Scientist: The target is the divalent-cation tolerance protein CutA from Sphingomonadaceae: MSDIALLQTTFGTAEEAEAVARVLVEEGLAACVNVMASCTSIFHWKDAVQTEVETPVLFKTSMARALALRDRLIELHSYDLPMIELWPAAATEDGARWIEETLAR

The starting binder is a nanobody: QVQLQESGGGLVQPGGSLRLSCAASGSFSGINVVGWYRQVPGKERELVATIFINGATYFADSARGRFTISRGNAKNTVYLQMNNLKPEDTAVYYCWSTAKGKSYGGTWGQGTQVTVSS

The two are predicted to dock like this:
């Protein structure tokens, strides 16, 4: 098992999620992006509990590129305050090698 | 309410050029991203090109090198310049955008037909 970096965020629509994902893959910051089915987000905002439909996205990259990916994601995201979670994950040796080779292009 | 209107579609011979426009109207807090999508009957819409407020762009492989995307001087219009058009570029072209800030949705235009045939 070798470590890779995972980043997760949500977008207001699948269209925005796809547009951002494609830029981040094109720029070599993410090796793979999973644009997921919509979710229901429940949260406090401006003194009320809000309910919104969002599109969750999981980015897969190397540990070396994780912070650059995060910073670029913030620049591209439409939200003023996007929630972005970053963590290391153990991947198969072949999976981690594929990520490194993909990002080296 | 934000509304988008595409224009510039039409019939053109292979090798020709068209410039599509996407104009935004209504209440608008600022465009974060504009995407051009296209749809061939019987297929899902596919992303062709995007431009973000910060200048980042993306082009699908089918468009790369032939299409360019730009914002107009008034910042409420985005252009897709399509050069060296091929029959496989025939589709309805839609613009889509979302606003900067807390945005829980985007807006689609009504579409403009592009037909490339001899």

Where does it sit?

Colleague: Numbering sequentially along each chain, the binder's CDR2 lies against the target's helices, with Phe52 on a hydrophobic patch. CDR1 and CDR3 meet the target loop around Ser78, while framework residues reach the target's Glu15, Glu18 and Glu26. All structures and outcomes here are computed predictions about the interface, not measurements.

Scientist: Should I prioritize Y58F with G105N when choosing which binders to make?

Colleague: No, predicted binding falls. The binder's Phe58 still rests against target Arg22 but lacks tyrosine's hydroxyl and loses the hydrogen bond to it. Binder residue 105 only grazes the target either way. The lost bond may matter, but neither substitution is isolated.

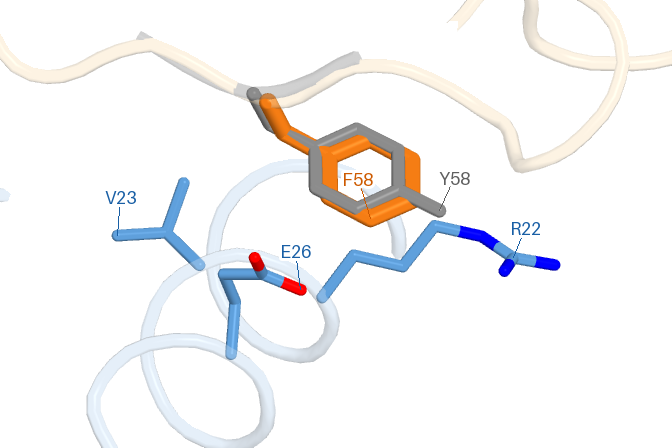
Y58F, with the old side chain gray, the new one orange, and target Arg22, Val23 and Glu26 blue. Only one of the repeated predictions is pictured each time, with dashes for its possible hydrogen bonds; the discussion ignores those that don't recur across predictions.

Scientist: Is T98S deleterious to binding?

Colleague: No, it is predicted to be neutral. In CDR3, serine makes a hydrogen bond to target Glu16, which threonine hardly reaches. That brings no clear benefit, so the starting design stays.

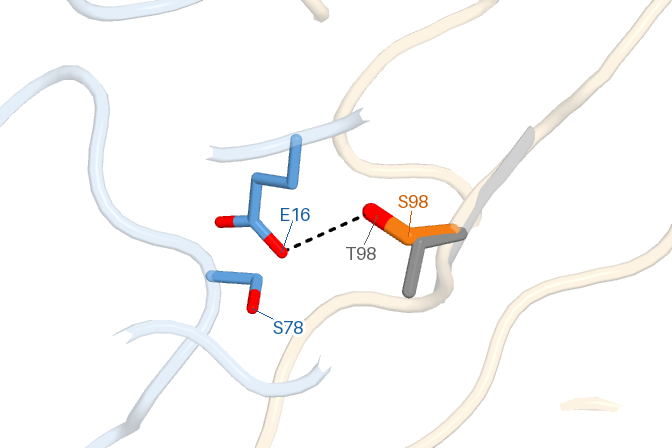
T98S beside target Glu16 and Ser78.

Scientist: Is binding lost with N54I, Y58F and G101A?

Colleague: Yes, predicted binding declines sharply, and the candidate cannot be placed reliably. Originally, binder Asn54 is peripheral, Tyr58 bonds to target Arg22, and binder Gly101 makes backbone hydrogen bonds with target Ser78 and Tyr79. Alanine might disturb that close approach, though the blame could be shared.

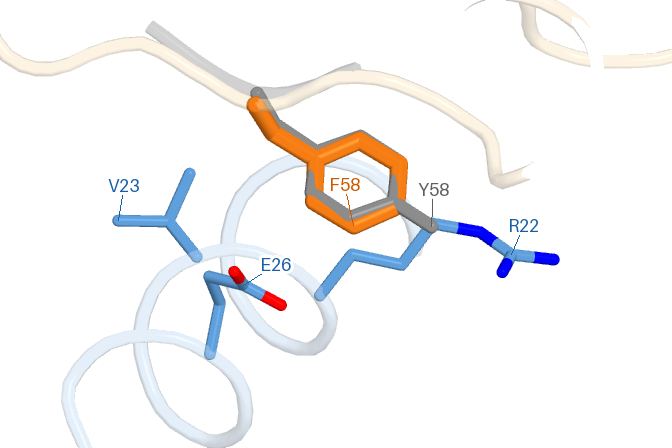
Y58F near target Arg22, Val23 and Glu26.

Scientist: Should I prioritize N32D, G101S and G105F?

Colleague: No, expected binding falls steeply, with no dependable structure. In CDR1, Asn32 hydrogen-bonds to the backbone of target Leu76, and aspartate's side chain cannot serve as a donor. Replacing two glycines could also strain CDR3.

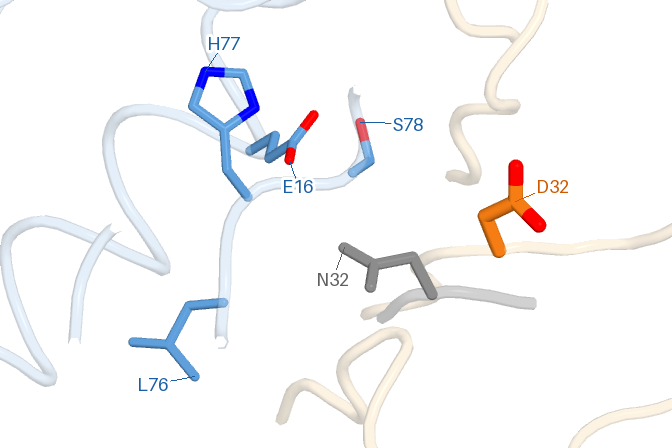
N32D with target Glu16, Leu76, His77 and Ser78.

Scientist: Is N32H deleterious?

Colleague: No, it is neutral in the predictions. Histidine keeps the bond to target Leu76 and the contact with Ser78, and also leans against His77. Binder Thr50 gains contact with target Ala19, but the starting design remains the best so far.

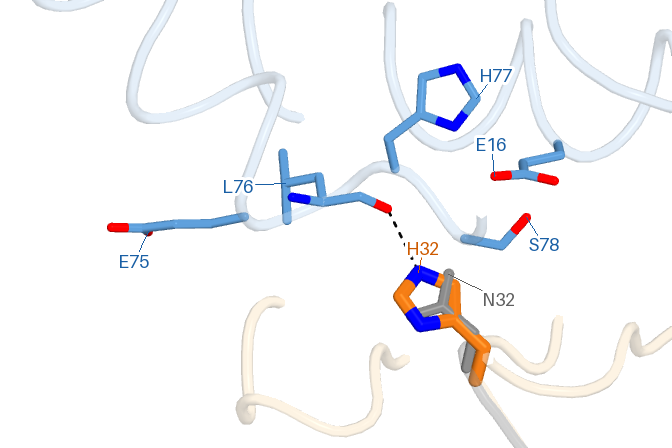
N32H beside target Leu76, His77 and Ser78.

Scientist: Is binding lost with T57I?

Colleague: No, predicted binding is preserved. In CDR2, Thr57 only brushes target Val23, and isoleucine finds no consistent contact, so little seems at stake. It is not carried forward.

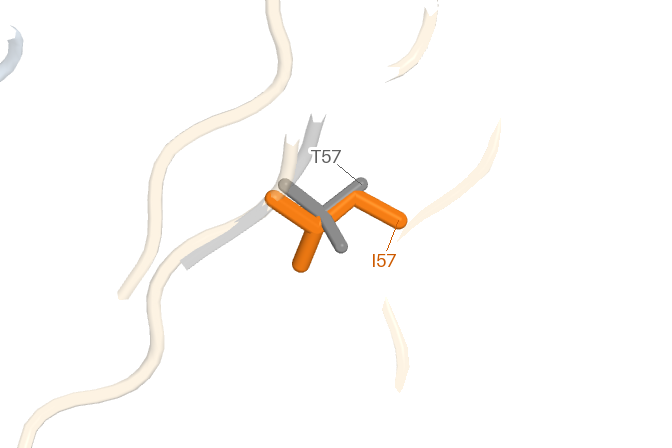
T57I, with no target residue close enough to draw.

Scientist: Should I prioritize Y58W with T98N?

Colleague: Yes, predicted binding rises, making this the best design so far. Binder Trp58 gives up the hydrogen bond to target Arg22, but its broader ring covers both Arg22 and Glu26. Binder Asn98 bonds to target Glu16, while binder Lys100 loses contact with target Ser78. Serine's bond to Glu16 brings no gain, which hints that tryptophan matters more, without proving it.

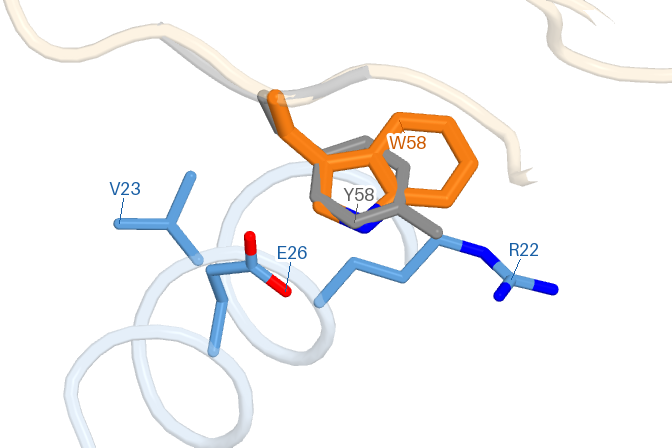
Y58W with target Arg22, Val23 and Glu26.

Scientist: Is adding A56T deleterious?

Colleague: No, it is predicted to be advantageous, and it is kept. Alanine at this CDR2 position scarcely reaches the target. Threonine rests against target Val23, Arg72 and Leu76 and hydrogen-bonds to Arg72, so its methyl and hydroxyl appear to suit this partly greasy, partly polar spot. Binder Lys100 also regains target Ser78.

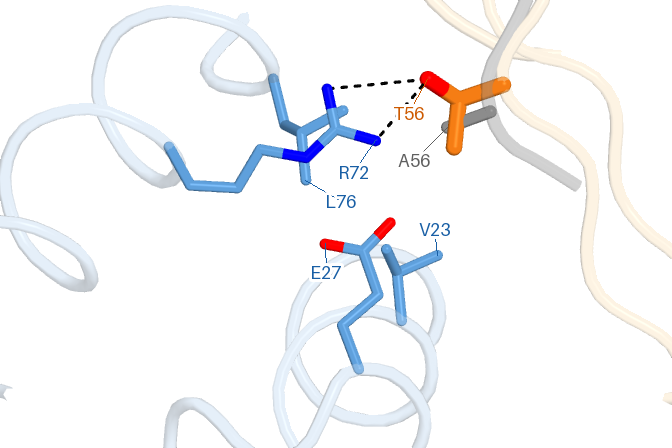
A56T among target Val23, Glu27, Arg72 and Leu76.

Scientist: Is binding lost with N32H in this background?

Colleague: No, computed binding is preserved. Here binder Asn32 contacts only target Ser78. Histidine adds contact with target Leu76 and His77 and a bond to Leu76's backbone, and binder Gly101 regains its backbone bond to target Tyr79. These additions yield no clear improvement, so asparagine stays.

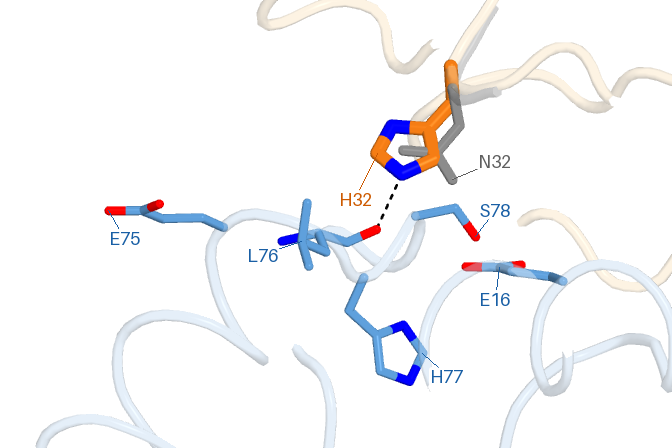
N32H near target Leu76, His77 and Ser78.

Scientist: Should I prioritize T56M, A99G and G105N?

Colleague: No, predicted binding drops greatly, and the placement is uncertain. Methionine lacks the hydroxyl that binder Thr56 offers target Arg72. Binder Ala99 and Gly105 make little contact, though changing them could alter CDR3's shape.

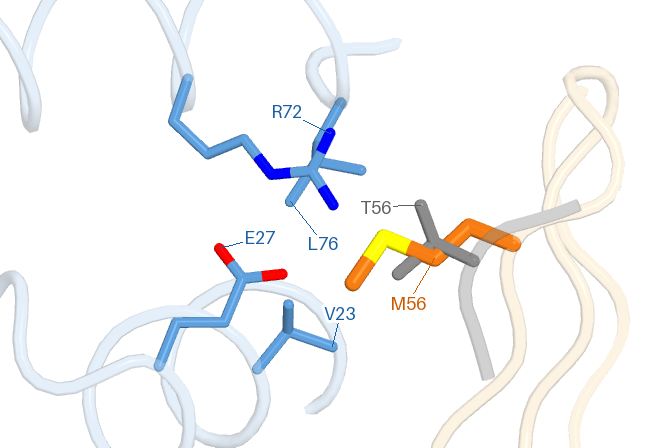
T56M among target Val23, Glu27, Arg72 and Leu76.

Scientist: Is combining N32H, K102R and S103G deleterious?

Colleague: No, it is modelled as advantageous and becomes the best design so far. In CDR3, Lys102 has no stable partner, whereas Arg102 lies against target Phe43, Glu52 and Tyr79 and forms salt bridges with Glu52 and Glu54. Binder Tyr104 loses its contacts with those glutamates. Binder His32 again bonds to target Leu76, and residue 103 goes from no stable contact to a marginal one. Arginine's flat, charged tip suits an aromatic, acidic patch, making it a plausible contributor, but the substitutions come together.

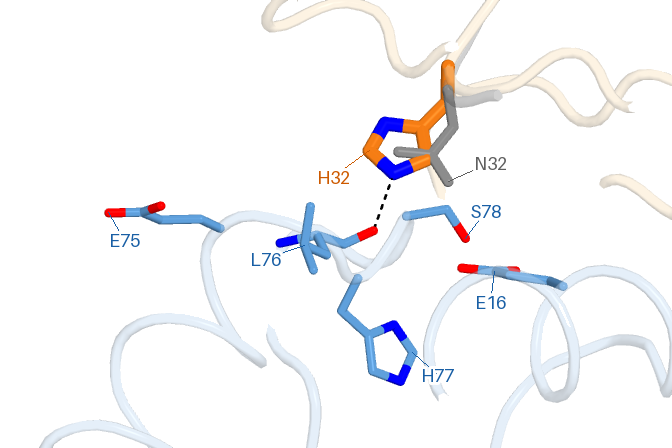
N32H alongside target Leu76, His77 and Ser78.

Scientist: Is binding lost with F52E?

Colleague: Yes, predicted binding declines severely, and no trustworthy arrangement emerges. Binder Phe52 covers target Ala19, Val20, Val23 and Leu76. Glutamate would put a charge on that hydrophobic patch, which is probably costly.

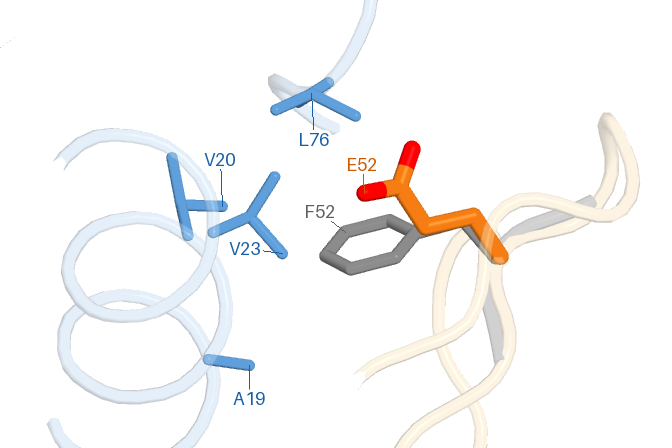
F52E laid onto the earlier design's pose, with target Ala19, Val20, Val23 and Leu76.

Scientist: Should I prioritize T56K, G101H and R102F?

Colleague: No, expected binding falls a long way, without a reliable complex. Lysine would bring positive charge near target Arg72, histidine could crowd the backbone pairing with target Ser78, and phenylalanine cannot form arginine's salt bridges. Any of these could contribute.

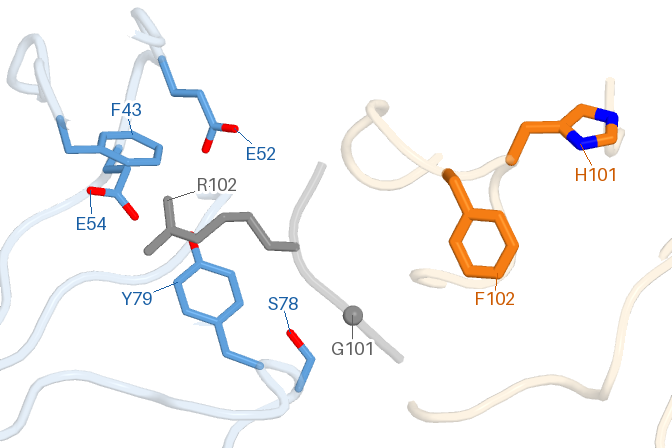
R102F and G101H laid onto the earlier design's pose, with target Phe43, Glu52, Glu54, Ser78 and Tyr79.

Scientist: Are F52L, W58Y and A99Q deleterious together?

Colleague: Yes, strongly so in the predictions. Of the hydrophobic patch, leucine reaches only target Leu76. Tyrosine restores the bond to target Arg22 but gives up tryptophan's contacts with Val23 and Glu26. Binder residue 99 remains marginal. Elsewhere, binder Thr56 loses target Leu76, and binder Asn54 gains a hydrogen bond to target Glu75. The new bonds apparently cannot offset thinner coverage of the helices.

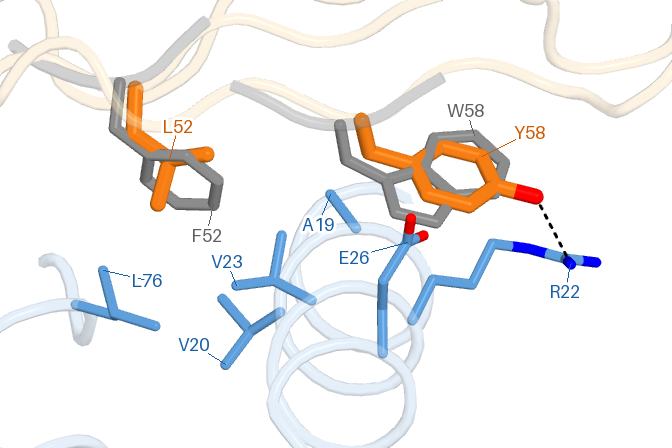
F52L and W58Y with target Ala19, Val20, Arg22, Val23, Glu26 and Leu76.

Scientist: Is binding lost with F52S?

Colleague: Yes, computed binding declines sharply, leaving the binder's position unresolved. Serine is presumably too small and polar to replace phenylalanine on the hydrophobic patch, so the trouble here seems to go beyond charge.

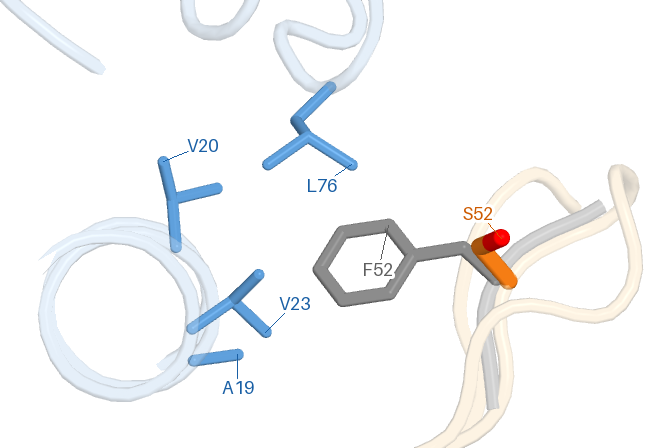
F52S laid onto the earlier design's pose, with target Ala19, Val20, Val23 and Leu76.

Scientist: Should I prioritize H32N, W58D and W96K?

Colleague: No, predicted binding falls heavily, with no convincing placement. Binder Trp58 covers target Arg22, Val23 and Glu26, and binder Trp96 covers target Thr13, Glu15 and Glu16. Earlier designs tolerate Asn32, so exchanging these broad rings for charged side chains is the likelier cause.

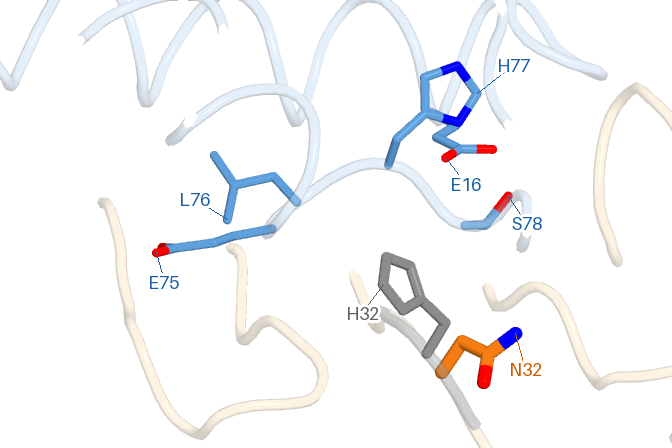
H32N laid onto the earlier design's pose, near target Leu76, His77 and Ser78.

Scientist: Are N54R, G105H and G106V deleterious?

Colleague: Yes, predicted binding is far worse. All three original residues are peripheral. Arginine now contacts target Glu75, histidine skims target Glu52, and valine has no lasting contact. The binder shifts, bringing its Val33 against target Glu16, while its His32 and Gly101 lose their bonds to the target backbone and its Thr56 leaves target Val23. That shift may explain the loss.

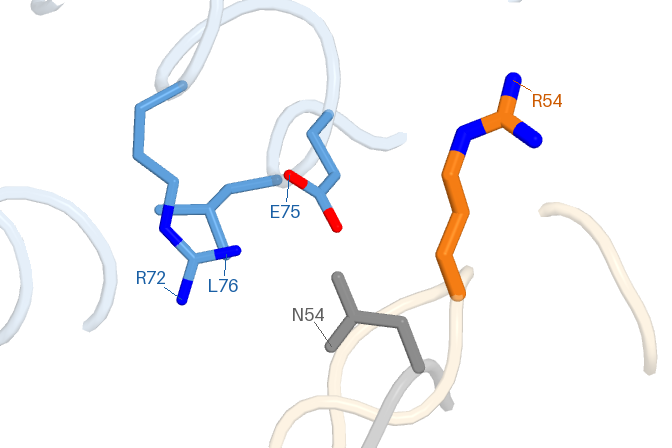
N54R beside target Arg72, Glu75 and Leu76.

Scientist: Is binding lost with F52T and G103F?

Colleague: Yes, modelled binding declines greatly, and the complex is too uncertain to read. Threonine probably cannot cover the hydrophobic patch, consistent with the other replacements of binder Phe52. Added bulk beside binder Arg102 could also interfere.

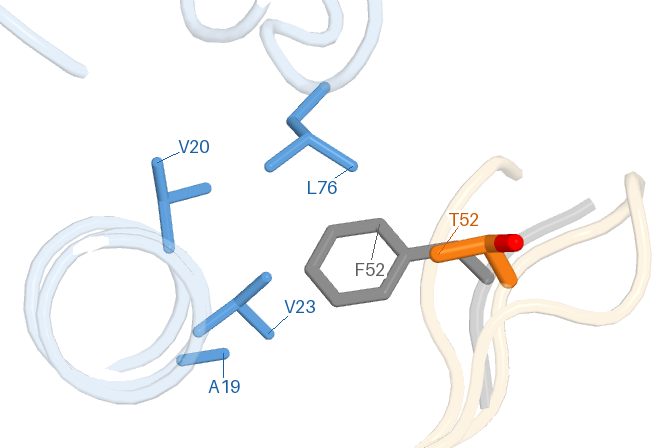
F52T laid onto the earlier design's pose, with target Ala19, Val20, Val23 and Leu76.

Scientist: Which design is best overall?

Colleague: The one carrying N32H, A56T, Y58W, T98N, K102R and S103G. Its interface is confidently modelled, and its predicted binding is far better than the starting design's. Its sequence is: QVQLQESGGGLVQPGGSLRLSCAASGSFSGIHVVGWYRQVPGKERELVATIFINGTTWFADSARGRFTISRGNAKNTVYLQMNNLKPEDTAVYYCWSNAKGRGYGGTWGQGTQVTVSS

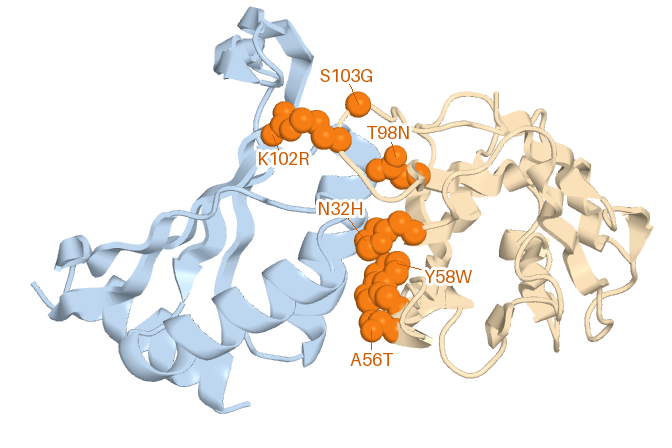
The whole final complex, with the target pale blue, the binder pale orange, and side chains that differ from the start as orange spheres.

Scientist: What does this target want from a binder?

Colleague: The predictions favor broad aromatic coverage of its helices. The clearest case is binder Phe52 on the hydrophobic patch, with Trp58 and Trp96 supported only by combined substitutions. At binder position 56 they favor threonine, which both packs and hydrogen-bonds. They also favor a CDR3 with Arg102, next to Gly103, reaching the target's Glu52 and Glu54, and Gly101 pairing with the backbone of target Ser78. Binder position 32 accepts histidine or asparagine, and Asn98 supplies a polar partner for target Glu16.

They argue against smaller or polar residues at binder position 52. Candidates replacing binder Gly101 or Gly105, or putting charges at 56, 58 or 96, also fare poorly, though always alongside other changes. An extra hydrogen bond alone need not help, so the favored designs add polar contacts while keeping the hydrophobic patch covered.